Biochemist: The target is a cold shock domain-containing protein from Klebsiella pneumoniae: MKGTVKWFSQEKGYGFITAEGNQDYFFGVRDVIGAVLPATGSQVTFTPATGPKGPKAIEITILSQPEHTAPDNKIKCPHCARQIIPRLVTYKGESEKSLCPFCGGTIKDFTGTSI

The starting design is an 85-residue minibinder: SFYSIAAAIMATITELYEMVQSGKYSDEDKEIADRFMDILAEMLETGEPVSDEQFEELIRLKEKAPPFGEVMAKAIKAAKKKRDS

A model of the two together, with the target as the first chain:
Amino acid sequence: MKGTVKWFSQEKGYGFITAEGNQDYFFGVRDVIGAVLPATGSQVTFTPATGPKGPKAIEITILSQPEHTAPDNKIKCPHCARQIIPRLVTYKGESEKSLCPFCGGTIKDFTGTSI
Amino acid sequence: SFYSIAAAIMATITELYEMVQSGKYSDEDKEIADRFMDILAEMLETGEPVSDEQFEELIRLKEKAPPFGEVMAKAIKAAKKKRDS
């Protein structure tokens, strides 16, 4: 199924895809195939999840990214107070966590049930 | 059904995200909204109702952030329906 990323926050590790019929689908960073994450406006393909979990997107693959850089995704690091773009860490091709590129402090842990 | 509950939760998360991105709110209000959104996102990720502790936290967060009160109230109602179903 094709859709457009409505918004995605690397800091939070989740976002939404809008598909045909204005149907929104929830996704987490762990639902994206590979280490490259989508941005707001990315064109994607995905498998819609059915059943009790409701409208969720899994197995997400990026078709295209917008050429225009979205507004700065910088956050204030809770450890060193610098304005940073969190660095994604993957393990065996799956997103594990994000770190501050300056102090190495964990920004978000994607393992288990945390988003 | 869960789909209509999920739609209400998804709308609340997006509305809070957009409000936070507007830059109109204090860092304290942003942190409250972020925590509220993260609890709801966990419910969407797992498909399970929020725990009793999480539900009480949703209520406390709404009380601490009056500017988001109406948006948060809609999601608390939907989260309560999920727990009751």
């Amino acid at each position: 199924m094709k859709g457009t990323v409505k918004w995605f926050s690397q800091e939070k590790g989740y976002g939404f895809i809008t598909a045909e019929g204005n149907q929104d689908y929830f996704f987490g960073v762990r639902d994206v195939i590979g280490a490259v994450l989508p941005a707001t406006g990315s064109q994607v393909t995905f498998t819609p999840a059915t059943g009790p979990k409701g409208p969720k997107a899994i197995e997400i693959t990026i078709l295209s990214q917008p050429e225009h850089t979205a507004p700065d995704n910088k956050i204030k690091c809770p450890h060193c107070a610098r304005q940073i773009i969190p660095r994604l860490v993957t393990y065996k091709g799956e997103s594990e966590k994000s770190l501050c590129p300056f102090c190495g402090g964990t920004i978000k842990d994607f393992t288990g049930t945390s988003i | 059904s869960f789909y209509s509950i999920a739609a209400a939760i998804m709308a609340t998360i997006t509305e809070l995200y957009e409000m936070v991105q507007s830059g109109k709110y204090s860092d304290e209000d942003k942190e409250i909204a972020d925590r509220f959104m993260d609890i709801l996102a966990e419910m969407l990720e797992t498909g399970e109702p929020v725990s009793d502790e999480q539900f009480e936290e949703l209520i406390r967060l709404k009380e601490k952030a009056p500017p988001f009160g109406e948006v948060m109230a809609k999601a608390i109602k939907a989260a309560k329906k999920k727990r009751d179903s």

Where do they meet?

Structural biologist: Two binder helices cover the target's aromatic strand residues Trp7, Tyr14, Phe16 and Phe26, bordered by lysines and the Pro52–Pro55 loop. Every structure and binding outcome here is computed, not measured. Changes always name binder residues, and their contact partners belong to the target.

Biochemist: Round one is p.Phe2Tyr/p.Asp38Ser/p.Leu44Asp. Phe2 touches target Lys53 and Gly54, Asp38 hydrogen-bonds to Tyr14, and Leu44 rests on Phe16 and Phe26. Is the modelled complex stronger or weaker?

Structural biologist: Far weaker, so the start remains our working design. No reliable pose emerges. Burying aspartate against phenylalanines is plausibly costly, but it isn't tested alone.

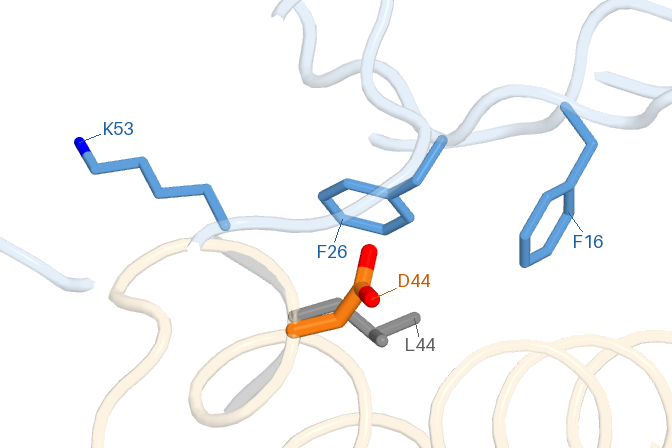
p.Leu44Asp overlaid on the earlier pose near target Phe16, Phe26 and Lys53, with old side chain gray, new orange and target blue. Throughout, dashed lines are the polar contacts of just the one model drawn; a bond that most other predictions lack is treated as absent in the text.

Biochemist: In p.Ala6Phe/p.Glu45Asp, Ala6 grazes target Pro55, while Glu45 salt-bridges Lys56 and touches Ile115, near Asp31. What affinity change is expected?

Structural biologist: An increase, and both changes carry forward. Phe6 covers Lys53, Gly54 and Pro55. The shorter Asp45 keeps the bridge and adds Phe26 and Ser114. Either could improve the fit.

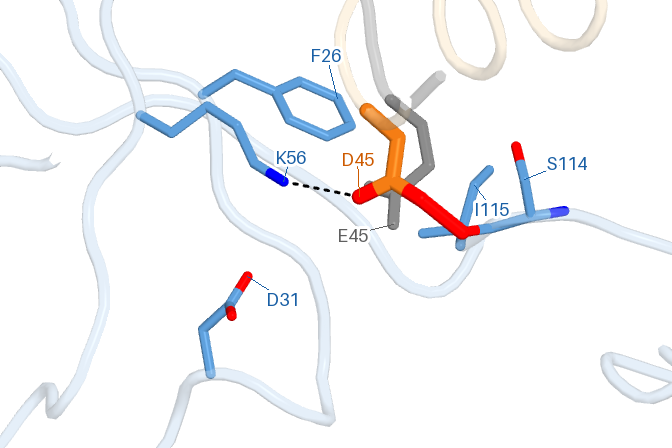
p.Glu45Asp with target Phe26, Asp31, Lys56, Ser114 and Ile115.

Biochemist: Categorise p.Ile13Leu/p.Thr14Asn/p.Tyr17His. All three old residues touch target Trp7, Thr14 with a hydrogen bond. Ile13 also meets Phe16, and Tyr17 meets Ser9.

Structural biologist: Predicted affinity-enhancing, so all three join the working design. Leu13 keeps Phe16 and His17 keeps Trp7. Asn14 preserves the hydrogen bond while reaching Lys6 and Phe16, which may help, though the credit can't be divided.

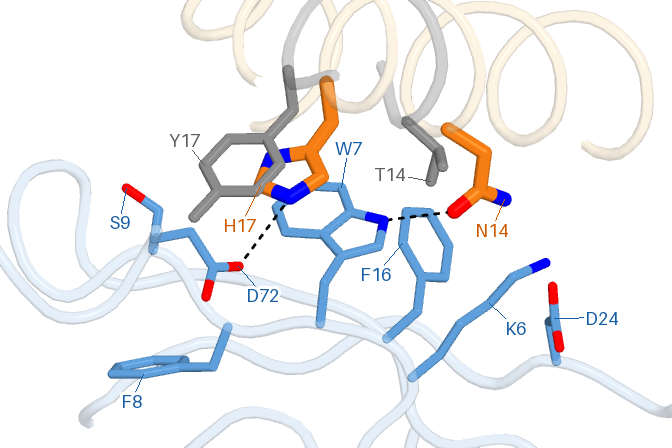
p.Thr14Asn/p.Tyr17His with target Lys6, Trp7, Ser9 and Phe16.

Biochemist: How does p.Phe6Leu/p.Asp38Asn/p.Gly47Leu affect the bound state? Phe6 now lies on target Lys53 and Gly54, Asp38 bonds to Tyr14 and Lys108, and Gly47 skims Pro52 and Lys53.

Structural biologist: It is essentially unaltered in the model, and nothing is adopted. Both leucines meet Pro55. Asn38 loses the Lys108 salt bridge but keeps the Tyr14 hydrogen bonds, suggesting the charge is dispensable.

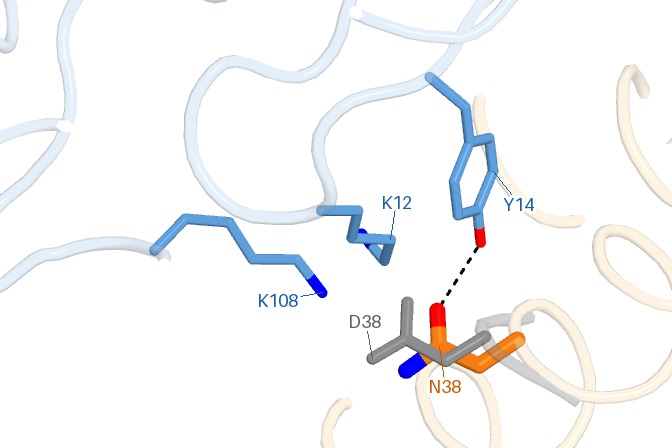
p.Asp38Asn with target Lys12, Tyr14 and Lys108.

Biochemist: Does p.Phe2Asn/p.Asp34Asn weaken binding? Phe2 now lacks a stable partner, and Asp34 salt-bridges target Lys12 near Glu11.

Structural biologist: No, predicted binding looks unaffected, so the working design stands. Asn2 brushes Pro52, and Asn34 hydrogen-bonds to Lys12. Relieving repulsion from Glu11 may offset the lost bridge.

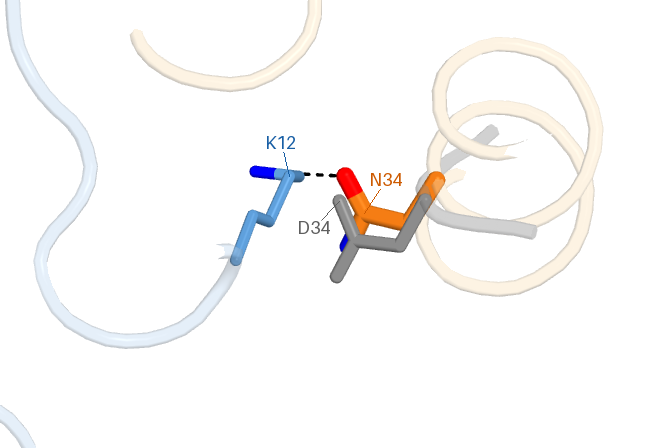
p.Asp34Asn with target Lys12.

Biochemist: With p.Tyr3His/p.Ala41Met, Tyr3 currently has no lasting contact, and Ala41 sits against target Tyr14 and Phe26. Stronger or weaker?

Structural biologist: Weaker in the prediction, so we drop both. His3 stays unengaged. Met41 adds Phe16 and Ile115, but binder Asp45 loses Phe26 and its backbone hydrogen bond with Lys56. The extra bulk probably displaces that neighbour.

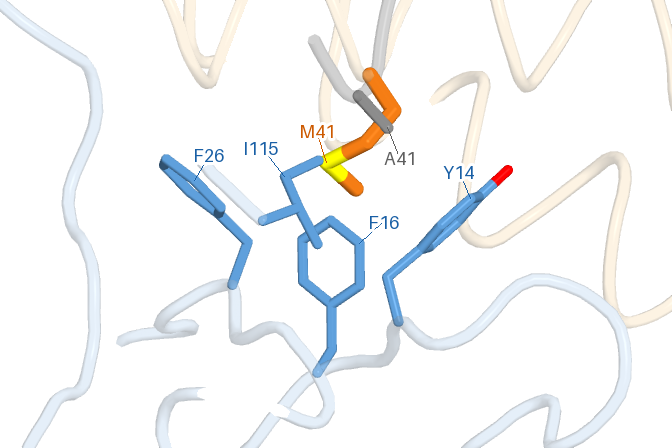
p.Ala41Met with target Tyr14, Phe16, Phe26 and Ile115.

Biochemist: What is expected of p.Phe2Asn/p.Glu31Arg/p.Asp34Asn? It repeats round five and also replaces binder Glu31, which has no steady partner.

Structural biologist: No affinity change to speak of is predicted, and none is kept. The asparagines behave as before. Arg31 finds no partner either, presumably why reversing that charge matters little.

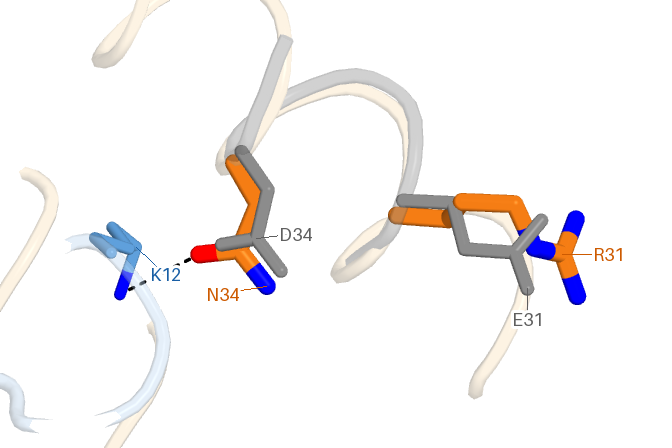
p.Asp34Asn/p.Glu31Arg with target Lys12.

Biochemist: Categorise p.Asn14Thr/p.Asp45Leu. Asn14 engages target Lys6, Trp7 and Phe16. Asp45 bonds to Lys56 and Ser114 and touches Phe26 and Ile115.

Structural biologist: Strongly affinity-reducing, by prediction, and discarded. Thr14 retains only Trp7. Leu45 keeps Phe26 and Ile115, but its hydrocarbon side chain cannot replace the polar bonds, a likely cost.

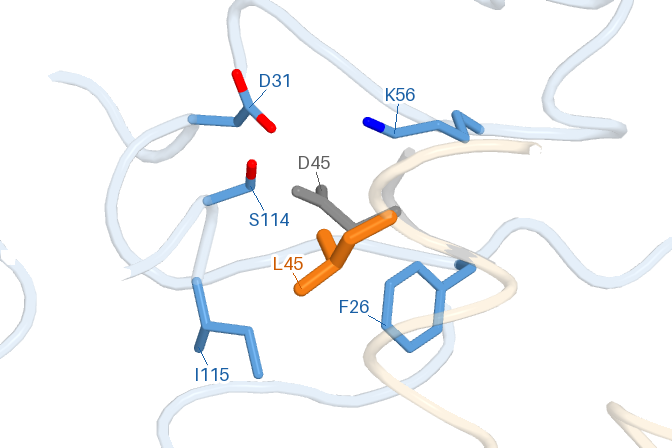
p.Asp45Leu with target Phe26, Asp31, Lys56, Ser114 and Ile115.

Biochemist: What about the bound state with p.Met10Tyr/p.Gly47Val? Met10 contacts target Phe16, Asp24 and Pro55, while Gly47 hardly reaches the loop.

Structural biologist: Its computed stability is about the same, so we keep the working design. Tyr10 adds Phe26 and a hydrogen bond to Pro55's backbone, and Val47 meets Pro52 and Lys53. Binder Asp45 loses contacts, perhaps cancelling those gains.

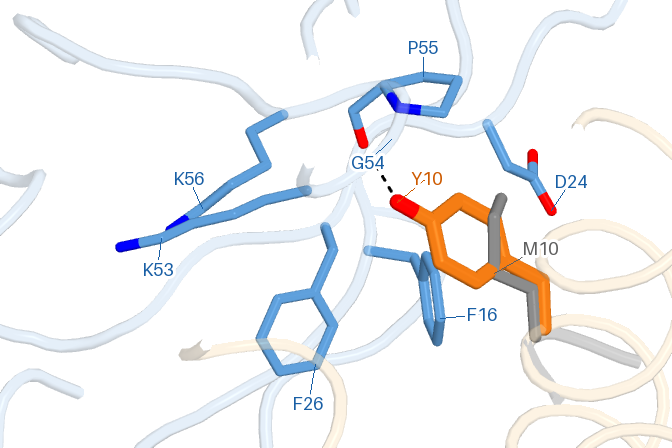
p.Met10Tyr with target Phe16, Asp24, Phe26 and Pro55.

Biochemist: Does p.Asn14Met/p.Leu44Phe weaken binding? Asn14 hydrogen-bonds to target Trp7, and Leu44 now touches only Phe26.

Structural biologist: Yes, the predicted loss is large, and neither stays. Met14 spreads over Lys6, Trp7, Phe16 and Asp24 without that bond. Phe44 gains no partner, and binder Asp38 loses a Tyr14 hydrogen bond. Added bulk apparently cannot replace polar pairing.

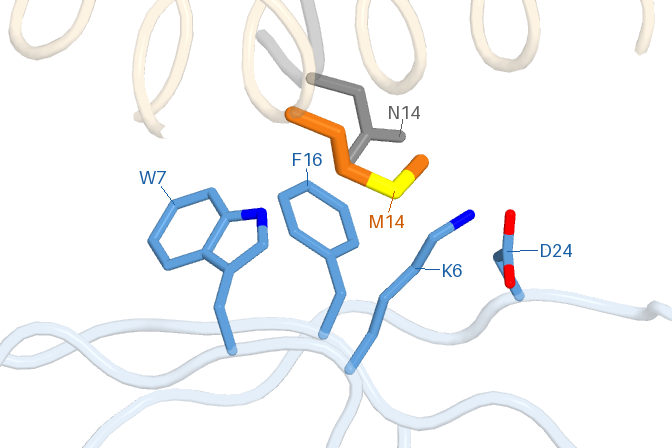
p.Asn14Met with target Lys6, Trp7, Phe16 and Asp24.

Biochemist: Take p.Asp38Asn/p.Ala41Thr/p.Glu42Gly. Asp38 holds target Tyr14 and Lys108, Ala41 meets Tyr14 and Phe26, and Glu42 hydrogen-bonds to Ser114. Stronger or weaker?

Structural biologist: Much weaker as modelled, so we leave it. Asn38 and Gly42 have no stable contacts, and Thr41 keeps only Tyr14. Asn38 was tolerated earlier, so suspicion falls on branched threonine or helix-loosening glycine.

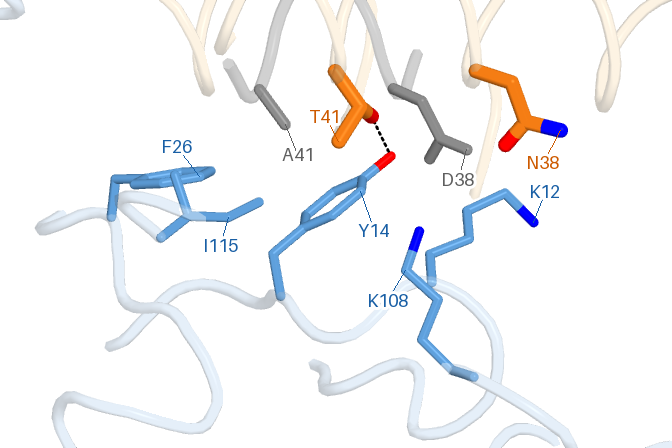
p.Ala41Thr/p.Asp38Asn with target Tyr14, Phe26 and Lys108.

Biochemist: In p.Leu13Val/p.Asn14Ile/p.Ala41Ile, Leu13 leans on target Phe16, Asn14 bonds to Trp7, and Ala41 faces Tyr14 and Phe26. What is the expected affinity change?

Structural biologist: A large decrease, so none is retained. Val13 adds Trp7 and Tyr14, and Ile41 keeps its partners, but Ile14 loses Trp7. That missing bond and crowding at binder position 41 are plausible causes.

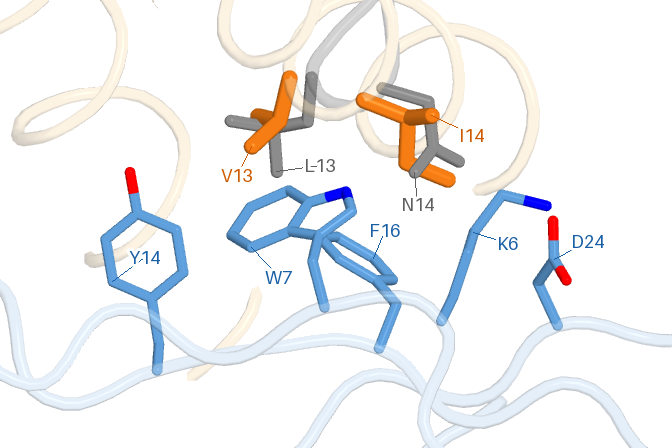
p.Asn14Ile/p.Leu13Val with target Lys6, Trp7, Tyr14, Phe16 and Asp24.

Biochemist: Categorise p.Asn14Thr/p.His17Tyr/p.Asp45Leu. This is round eight plus a change at His17, which rests on target Trp7.

Structural biologist: Predicted affinity-reducing, and set aside. Thr14 again keeps only Trp7, and Leu45 lacks the Lys56 bridge. Tyr17 touches Trp7 and Ser9 and may soften the loss, which is smaller than in round eight.

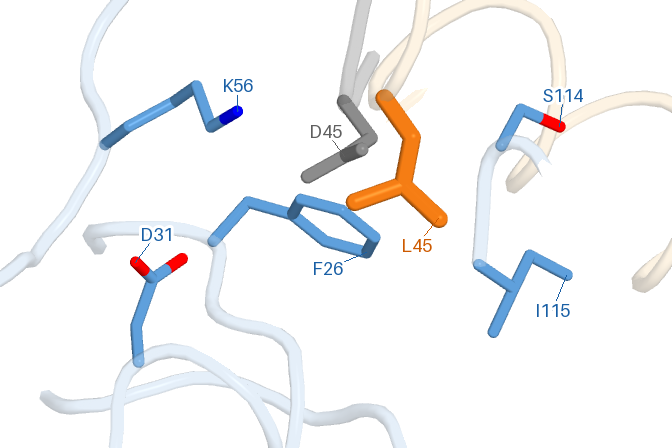
p.Asp45Leu with target Phe26, Asp31, Lys56, Ser114 and Ile115.

Biochemist: How does the bound state respond to p.Leu13Asn/p.His17Asn/p.Thr46Ile? Leu13 covers target Phe16, His17 covers Trp7, and Thr46 skims Lys53 and Ser114.

Structural biologist: It is markedly destabilised in the model, and we keep none. The asparagines retain their partners and Ile46 grazes Lys53, so contacts explain little. Small amides may cover aromatic rings poorly.

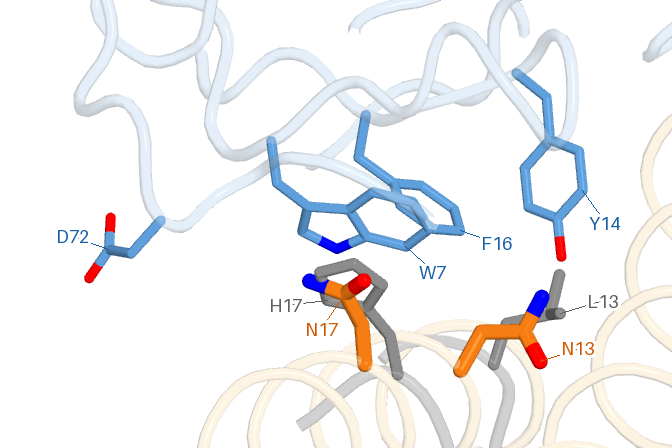
p.Leu13Asn/p.His17Asn with target Trp7, Tyr14, Phe16 and Asp72.

Biochemist: Does p.Leu13Phe/p.Asp38Gln/p.Glu42Asp weaken binding? The old residues engage target Phe16, Tyr14 with Lys108, and Ser114, respectively.

Structural biologist: Yes, sharply by prediction, so the working design holds. The pose is too uncertain to read contacts. Phe13 might crowd the aromatic face, or the altered polar side chains might miss their partners.

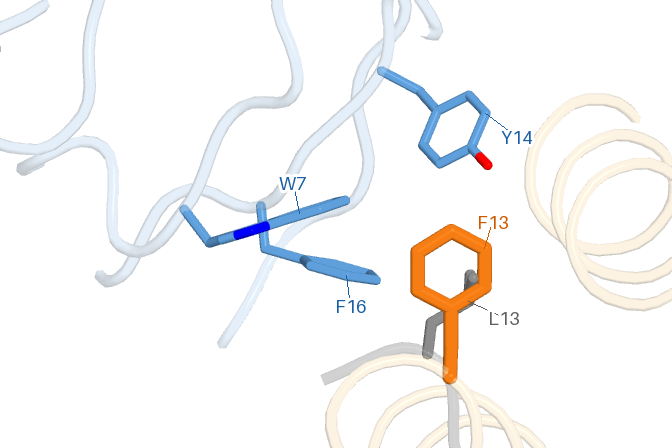
p.Leu13Phe with target Trp7, Tyr14 and Phe16.

Biochemist: Consider p.Asp34Glu/p.Met37Arg. Asp34 salt-bridges target Lys12, while Met37 lies against Lys12 and Tyr14, with a backbone hydrogen bond to Tyr14. Stronger or weaker?

Structural biologist: Predicted to be far weaker, and not adopted. Glu34 loses the bridge yet stays near Glu11, and Arg37 only brushes Trp7 and Tyr14. Asn34 managed without the bridge, so losing methionine's packing is a likely contributor.

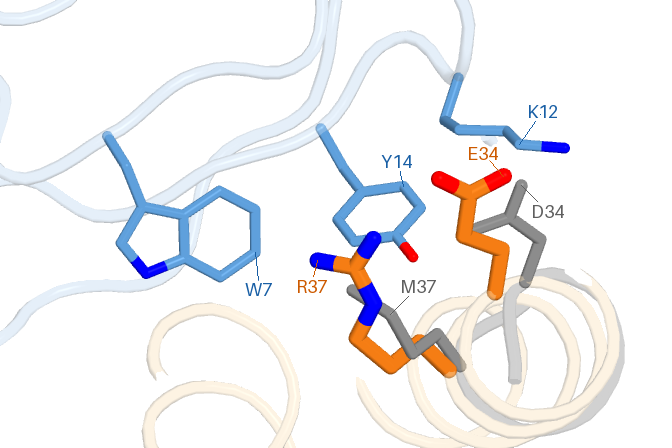
p.Asp34Glu/p.Met37Arg with target Trp7, Lys12 and Tyr14.

Biochemist: Which design is best overall?

Structural biologist: Round three's, carrying p.Ala6Phe/p.Ile13Leu/p.Thr14Asn/p.Tyr17His/p.Glu45Asp. It has a confidently modelled interface and is predicted to bind far better than the start: SFYSIFAAIMATLNELHEMVQSGKYSDEDKEIADRFMDILAEMLDTGEPVSDEQFEELIRLKEKAPPFGEVMAKAIKAAKKKRDS

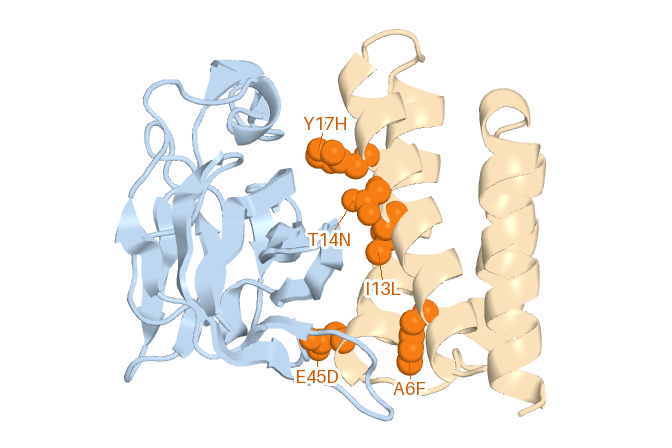
The final complex, with target pale blue, binder pale orange and side chains differing from the start as orange spheres.

Biochemist: What does this target want from a binder?

Structural biologist: The predictions favor closely fitted cover of its aromatic face: binder Met10 and Leu13 on Phe16, a ring at 17 on Trp7, Met37 on Tyr14, small Ala41 against Tyr14 and Phe26, and Leu44 on Phe26. A sizeable hydrophobic residue at 6 suits the Pro52–Pro55 loop.

Around that, they favor polar partners: binder Asn14 for Trp7, aspartate or asparagine at 34 for Lys12 and at 38 for Tyr14, Glu42 for Ser114, and Asp45 for Lys56. With the caveat that changes came in groups, avoid enlarging position 41, putting charge at 37 or 44, or making 14 or 45 hydrophobic. Extra contacts alone don't ensure better predicted binding.